Target, DUF4156 domain-containing protein: MKTPSKTLLTLMAMATLCACSTQLTEQGLNVSLVTATSSNQCNLIRMFTVRGAGADETLRMALNEAGALGADSMAVADGKETSDGAEITGAALICRQ

Starting minibinder: SISKRMRRRLIWAILNYILEVLEEKKKNDDDKKEIIEELMEEAEEIKKEAEEGNEDAIEKFKILAEKIREVFKDDDGFGVVDAVDLFDN

Backbone model:
Amino acid sequence: MKTPSKTLLTLMAMATLCACSTQLTEQGLNVSLVTATSSNQCNLIRMFTVRGAGADETLRMALNEAGALGADSMAVADGKETSDGAEITGAALICRQ
Amino acid sequence: SISKRMRRRLIWAILNYILEVLEEKKKNDDDKKEIIEELMEEAEEIKKEAEEGNEDAIEKFKILAEKIREVFKDDDGFGVVDAVDLFDN
């Protein structure tokens, strides 16, 4: 059964910014983090960049974005601290058939 | 290209992600409930060490990641981190 609360969470992230907290969606929970070595047999959907208040929130945002793009996996291509938090560049990947 | 400070913060963040995944797996897998609970306890300890700046946390994290991969190696579609090469140093 699809849970409307997970879909609503994605839409509500724009409306509930005052919470400043990002929860993993069902799609994001199913994304595997992979490395360059383990990702060499994967097909790239696309690169993307997310920004959040800290590494934890930004990683969750990245995983959710990869899941929303239809990926089964994500590689962290880059990450840096910003004055306001963190920025992560991820690669949304299809690694499983 | 990930800074050393960001690596420590990413390990902490990845452990939070692992705990959420393991909690979901615990709900859905009665056969592995006890091993999942042990993995979660280990993850919480490593998270505490990472917050304290203990550099042993990185090596313990790699060991935990290998344990998780082995425990769930037959589960298709499981989103557990293969963290052995996450940091290319």

All structures here are models, and every rise, fall or lack of change in binding is a computed estimate rather than a measurement.

## Design 1

V80W left computed binding about level with the starting design, which remained the running best. Valine in this binder loop only grazed target L33, and tryptophan only grazed S32 and L33. The larger side chain apparently found little to rest against.

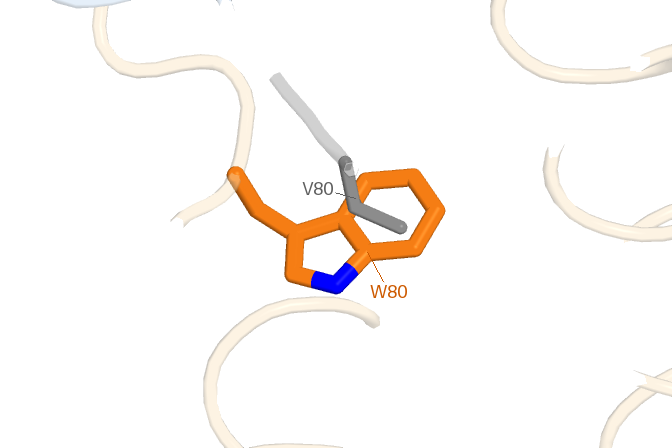
V80W, with no target residue near enough to draw; close-ups show old side chains in gray, new ones in orange and target residues in blue. These views use one predicted model apiece and draw its polar contacts as dashes; the description keeps to bonds found in a majority of the models.

## Design 2

With Y17H+E20M+V81W, computed binding went down. In binder helix 1, Y17 had lain against target L33 and L63 and hydrogen-bonded to the V31 backbone, while E20 met target L24. Binder loop residue V81 had also covered L33. The mutant could not be placed reliably, so disruption of this leucine patch was only a possible cause.

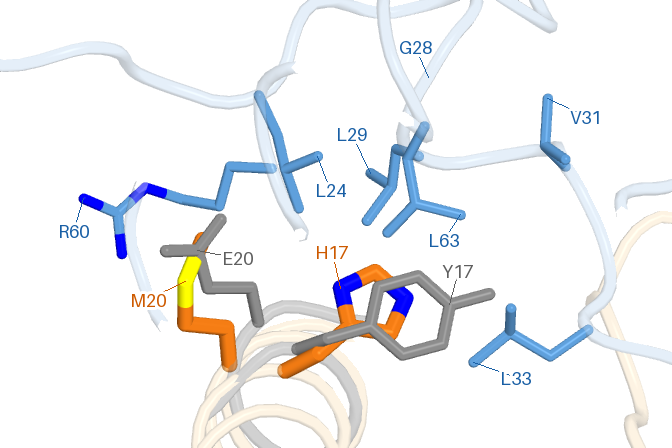
Y17H and E20M near target L24, V31, L33 and L63.

## Design 3

A13P+E20R was predicted to destabilize the complex, and its placement was uncertain. Binder A13 had fitted against target A55, D56 and L59, and E20 against L24. Proline lacks the backbone NH that a helix needs and may have distorted helix 1, though the arginine could also have contributed.

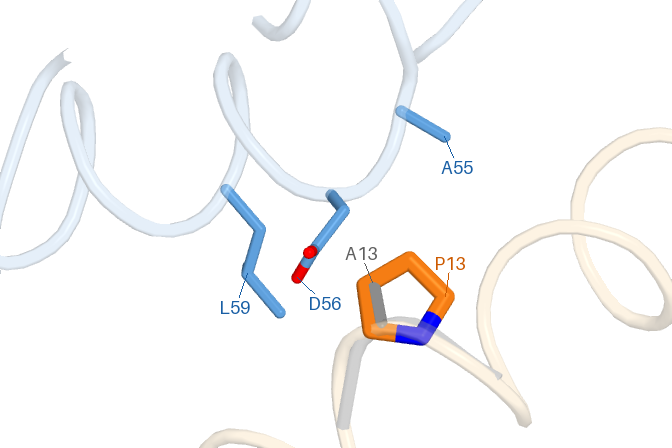
A13P beside target A55, D56 and L59.

## Design 4

E20F+G77S lowered computed binding and gave no dependable model of the complex. Binder E20 had contacted target L24, while loop residue G77 brushed target N30 and R96. All three replacements of E20 so far had accompanied a decline, but none had been tested alone.

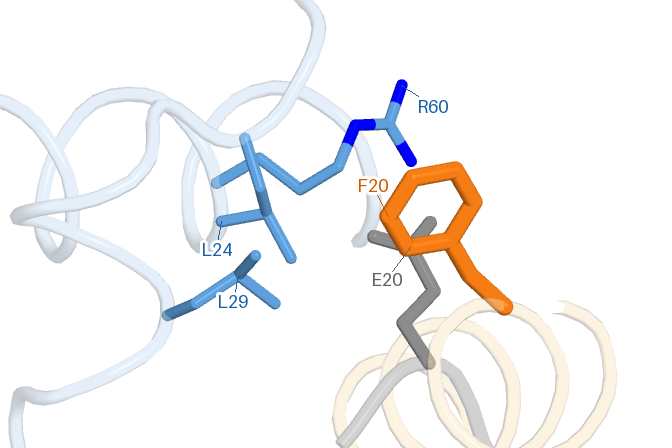
E20F near target L24, L29 and R60.

## Design 5

W12R+D85K made little difference to computed binding and was not kept. In helix 1, tryptophan had rested on target D56, which arginine scarcely reached despite its complementary charge. In the loop, position 85 traded a hydrogen bond to target T37 for contact with T35.

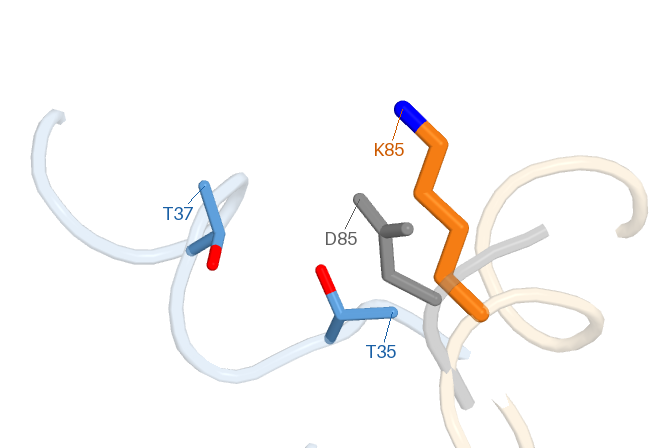
D85K beside target T35 and T37.

## Design 6

Computed binding held steady with K26R. Neither basic side chain at this helix 1 position made lasting contact with the target. A salt bridge appeared between binder E20 and target R60 without evident benefit, and the starting design remained the running best.

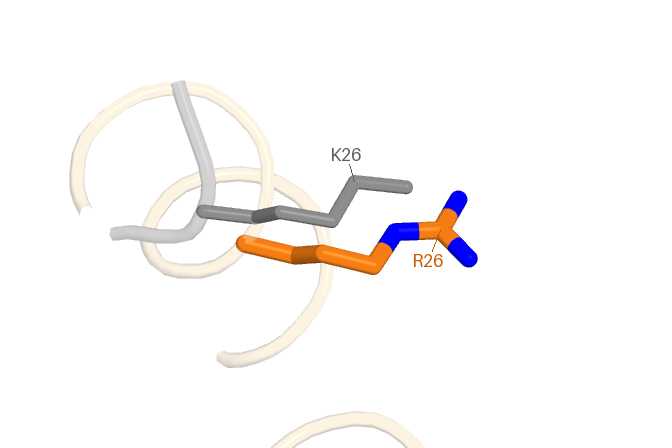
K26R, with no target residue near enough to draw.

## Design 7

R9K+G77N+L86M raised computed binding and became the running best. In helix 1, K9 kept the salt bridge to target E81 and also lay against that residue. In the loop, M86 reached target V76, where leucine had made no lasting contact, while N77 lost glycine's faint contacts. Binder D82 now met target V34, and E20 paired with R60. The added packing may have helped, but no single mutation could be credited.

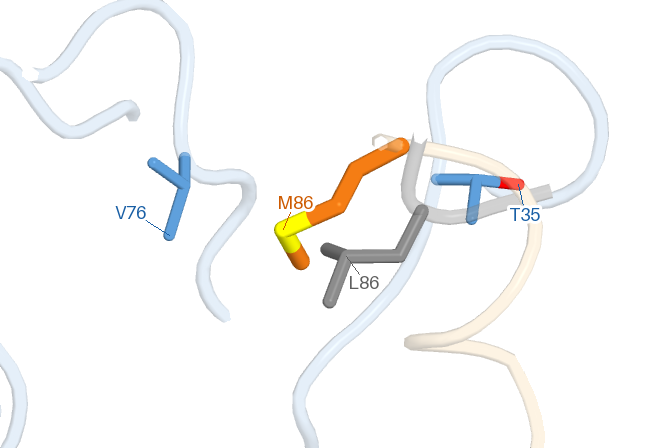
L86M beside target T35 and V76.

## Design 8

D76P was predicted to be roughly neutral and was set aside. Neither residue at this loop position engaged the target consistently. Binder N16 gained contact with target D56, and the backbone of binder G79 hydrogen-bonded to target S32, with no clear payoff.

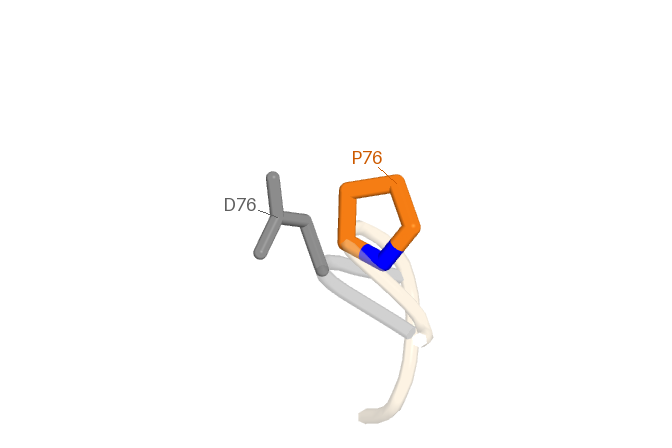
D76P, with the old binder laid onto the new pose and no target residue near enough to draw.

## Design 9

With K9Y, computed binding fell, and the binder's position became uncertain. Lysine had lain along target E81 and formed a salt bridge with it, as arginine had at the start. Tyrosine cannot supply that charge, which suggested that this part of helix 1 needed a basic residue.

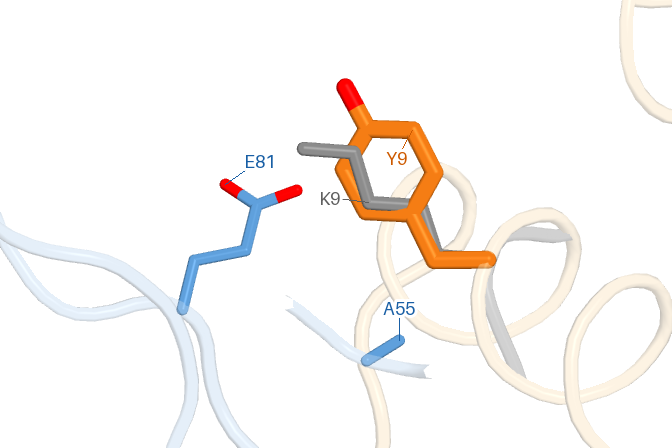
K9Y near target A55 and E81.

## Design 10

M6F+I68V was predicted to stabilize the complex and was carried forward. In helix 1 of the running best, methionine had touched target G79 and K80, whereas phenylalanine also covered A55, E81 and A86. Position 68, in helix 3, stayed off the interface. The ring's broader coverage was the likelier cause, although binder R5, L10 and D82 lost packing against target E81, I88 and V34, respectively.

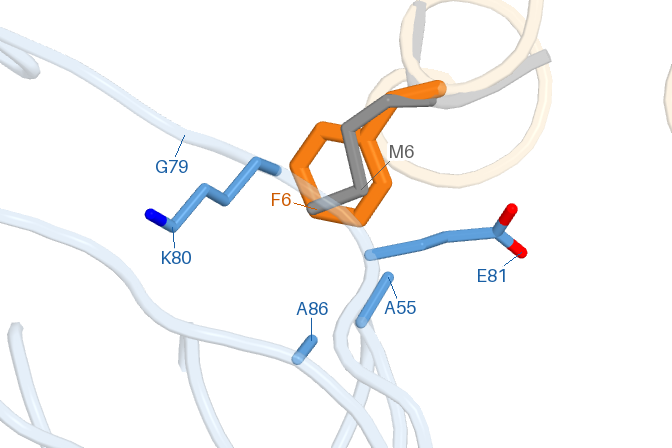
M6F among target A55, G79, K80, E81 and A86.

## Design 11

Y17Q+E34K+A83V+D85K sent computed binding sharply down and left no trustworthy pose. Binder Y17 had contacted target L24, L33 and L63 and hydrogen-bonded to the V31 backbone. E34, in helix 2, had been off the interface, while loop residues A83 and D85 had respectively grazed target L33 and T35 and hydrogen-bonded to T37. Since D85K had been tolerated in design 5, loss of the aromatic ring was the main suspect.

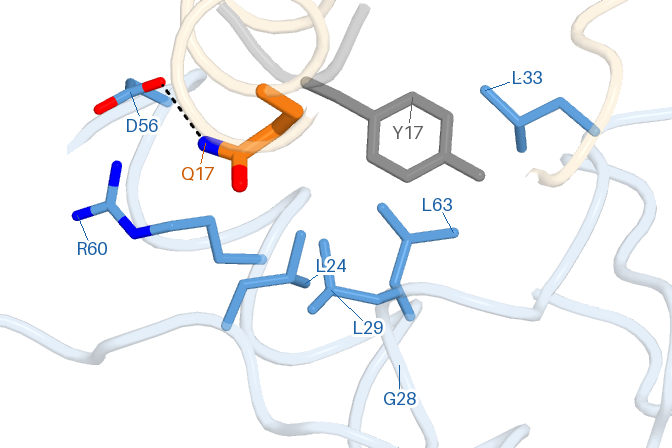
Y17Q near target L24, L29, L33 and L63.

## Design 12

S1K left computed binding essentially unchanged and was dropped. At the binder's N-terminus, serine's backbone hydrogen bond with target A77 gave way to glancing contacts with A77, D78 and G79. Binder D82 gained a backbone hydrogen bond with target T35, perhaps offsetting the loss.

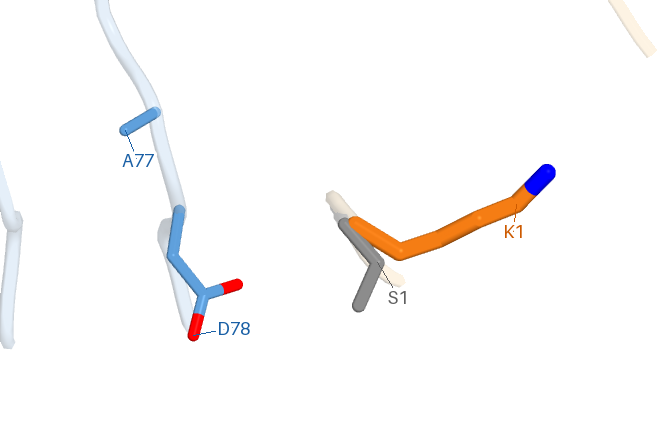
S1K beside target A77 and D78.

## Design 13

Y17S was predicted to destabilize the complex severely, and the binder could not be positioned with confidence. This time position 17 changed alone. Serine is too short and polar to replace a ring spanning target L24, L33 and L63, and probably could not reach the V31 backbone either.

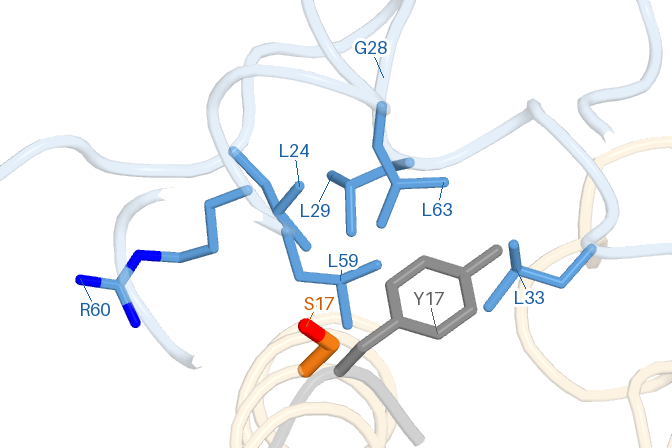
Y17S near target L24, L29, L33 and L63.

## Design 14

Computed binding went up with I2M, which became the running best. Near the binder's N-terminus, isoleucine had skimmed target V76, D78 and G79, whereas methionine settled onto G79. Its flexible, unbranched chain may have fitted better over the strand where glycine leaves room. Binder D82 also gained a backbone hydrogen bond with target T35.

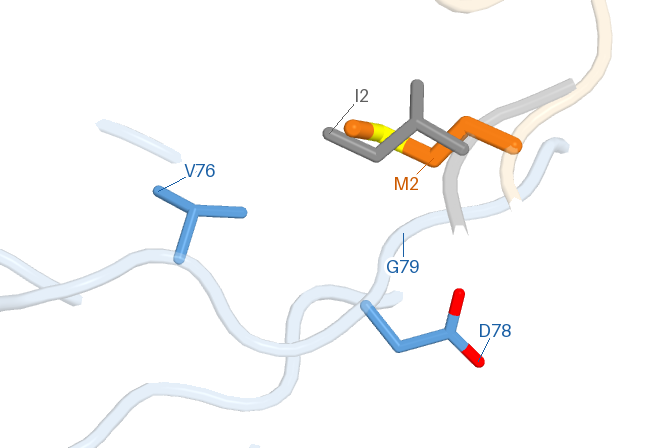
I2M beside target V76, D78 and G79.

## Design 15

The reversion F6M reduced computed binding. Methionine retained target G79 and K80 but gave up A55, E81 and A86. Binder D82 also lost hydrogen bonds to target T35 and S38, although N16 gained contact with D56. This single change supported phenylalanine as the useful mutation in design 10, and F6 stayed.

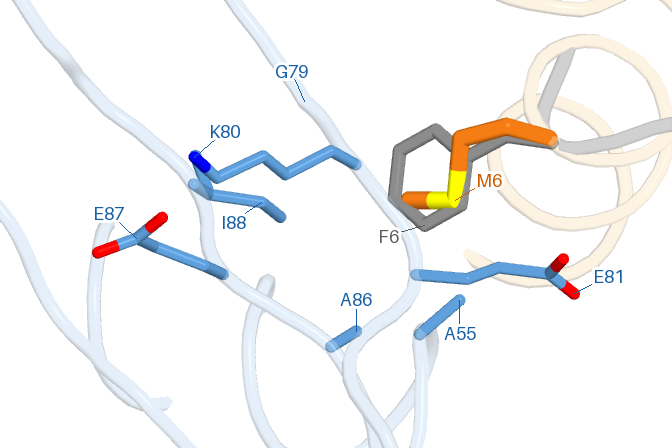
F6M among target A55, G79, K80, E81 and A86.

## Design 16

V21K+E24K, both in helix 1, raised computed binding substantially and became the running best. Valine had only brushed target L29, but K21 lay against it and hydrogen-bonded to its backbone. K24 kept contact with L29 and formed a salt bridge with target E26, which glutamate would tend to repel.

Binder Y17 also gained contact and a hydrogen bond with L29, and M2 reached target D78, while D82 and D85 lost interactions with T35. Lysine's long stem and charged tip seemed to suit this site, though the two mutations were never separated.

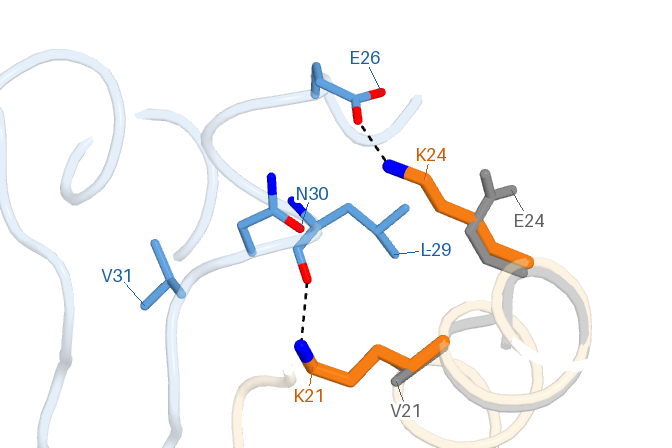
V21K and E24K near target E26, L29, N30 and V31.

## Design 17

Y17F+N54K+D76P+F78E was predicted to stabilize the complex further and was kept. F17 retained target L24, L29, L33 and L63 while losing tyrosine's hydrogen bonds to the G28, L29 and V31 backbone, suggesting that the ring mattered more than the hydroxyl. Loop position 54 stayed off the interface.

In the binder's C-terminal loop, the P76 backbone hydrogen-bonded to target R96, E78 came lightly against N30, S32 and R96, and G79 gained a backbone hydrogen bond with N30. A better-seated loop may explain the gain, although D76P alone had been neutral earlier.

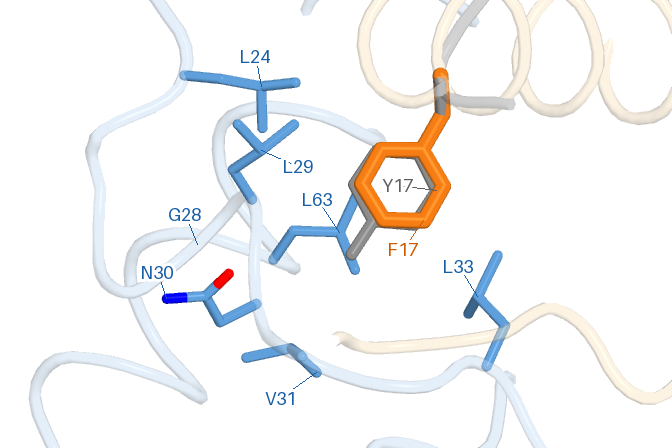
Y17F among target L24, L29, V31, L33 and L63.

## Design 18

With F17L+N77G+V80F, computed binding dropped steeply. Binder L17 kept target L24 and L63 but exchanged L29 and L33 for L59 and R60. In the loop, G77 lost the backbone hydrogen bond to target R96, and F80 lost those to S32 and L33. Binder I14 left L59, and E20 left L24 and L29 while pairing with R60. Helix and loop both appeared to shift, so the drop could not be assigned to one mutation.

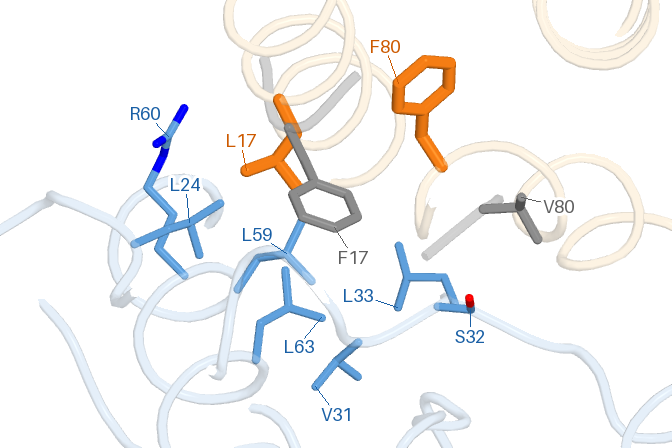
F17L and V80F near target L24, S32, L33, L59, R60 and L63.

## Overall best

Design 17 was the best overall, with a confidently modelled interface and computed binding far above the start.

Final sequence: SMSKRFRRKLIWAILNFILEKLEKKKKNDDDKKEIIEELMEEAEEIKKEAEEGKEDAIEKFKILAEKVREVFKDDPNEGVVDAVDMFDN

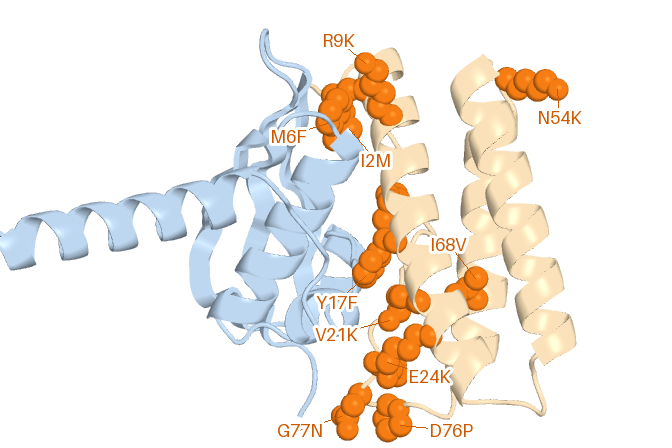
The final complex, with the target pale blue, the binder pale orange and side chains that differ from the start as orange spheres.

## What the target wants

The predictions favored an interface carried by binder helix 1 with two aromatic anchors: F6 over target A55, G79, K80, E81 and A86, and phenylalanine or tyrosine at 17 among target L24, L29, L33 and L63. Between them, binder L10, A13 and I14 covered target L59, and M2 extended contact along the target's strand at D78 and G79.

Basic side chains suited the edges. Binder R5 and K9 paired with target E81, and lysines at 21 and 24 together gave the largest predicted step up, although K24's bridge to target E26 was not evident in the final model. The C-terminal loop contributed largely through its backbone, with binder 76, 77, 79, 80 and 82 hydrogen-bonding to target R96, N30, S32 and L33.

The predictions argued most directly against serine at 17, tyrosine at 9 and methionine in place of F6. Histidine, glutamine or leucine at 17, proline at 13, replacements of E20 and aromatics at 81 also warranted caution, but were tested only in combinations. Bulk at 80 brought no predicted benefit.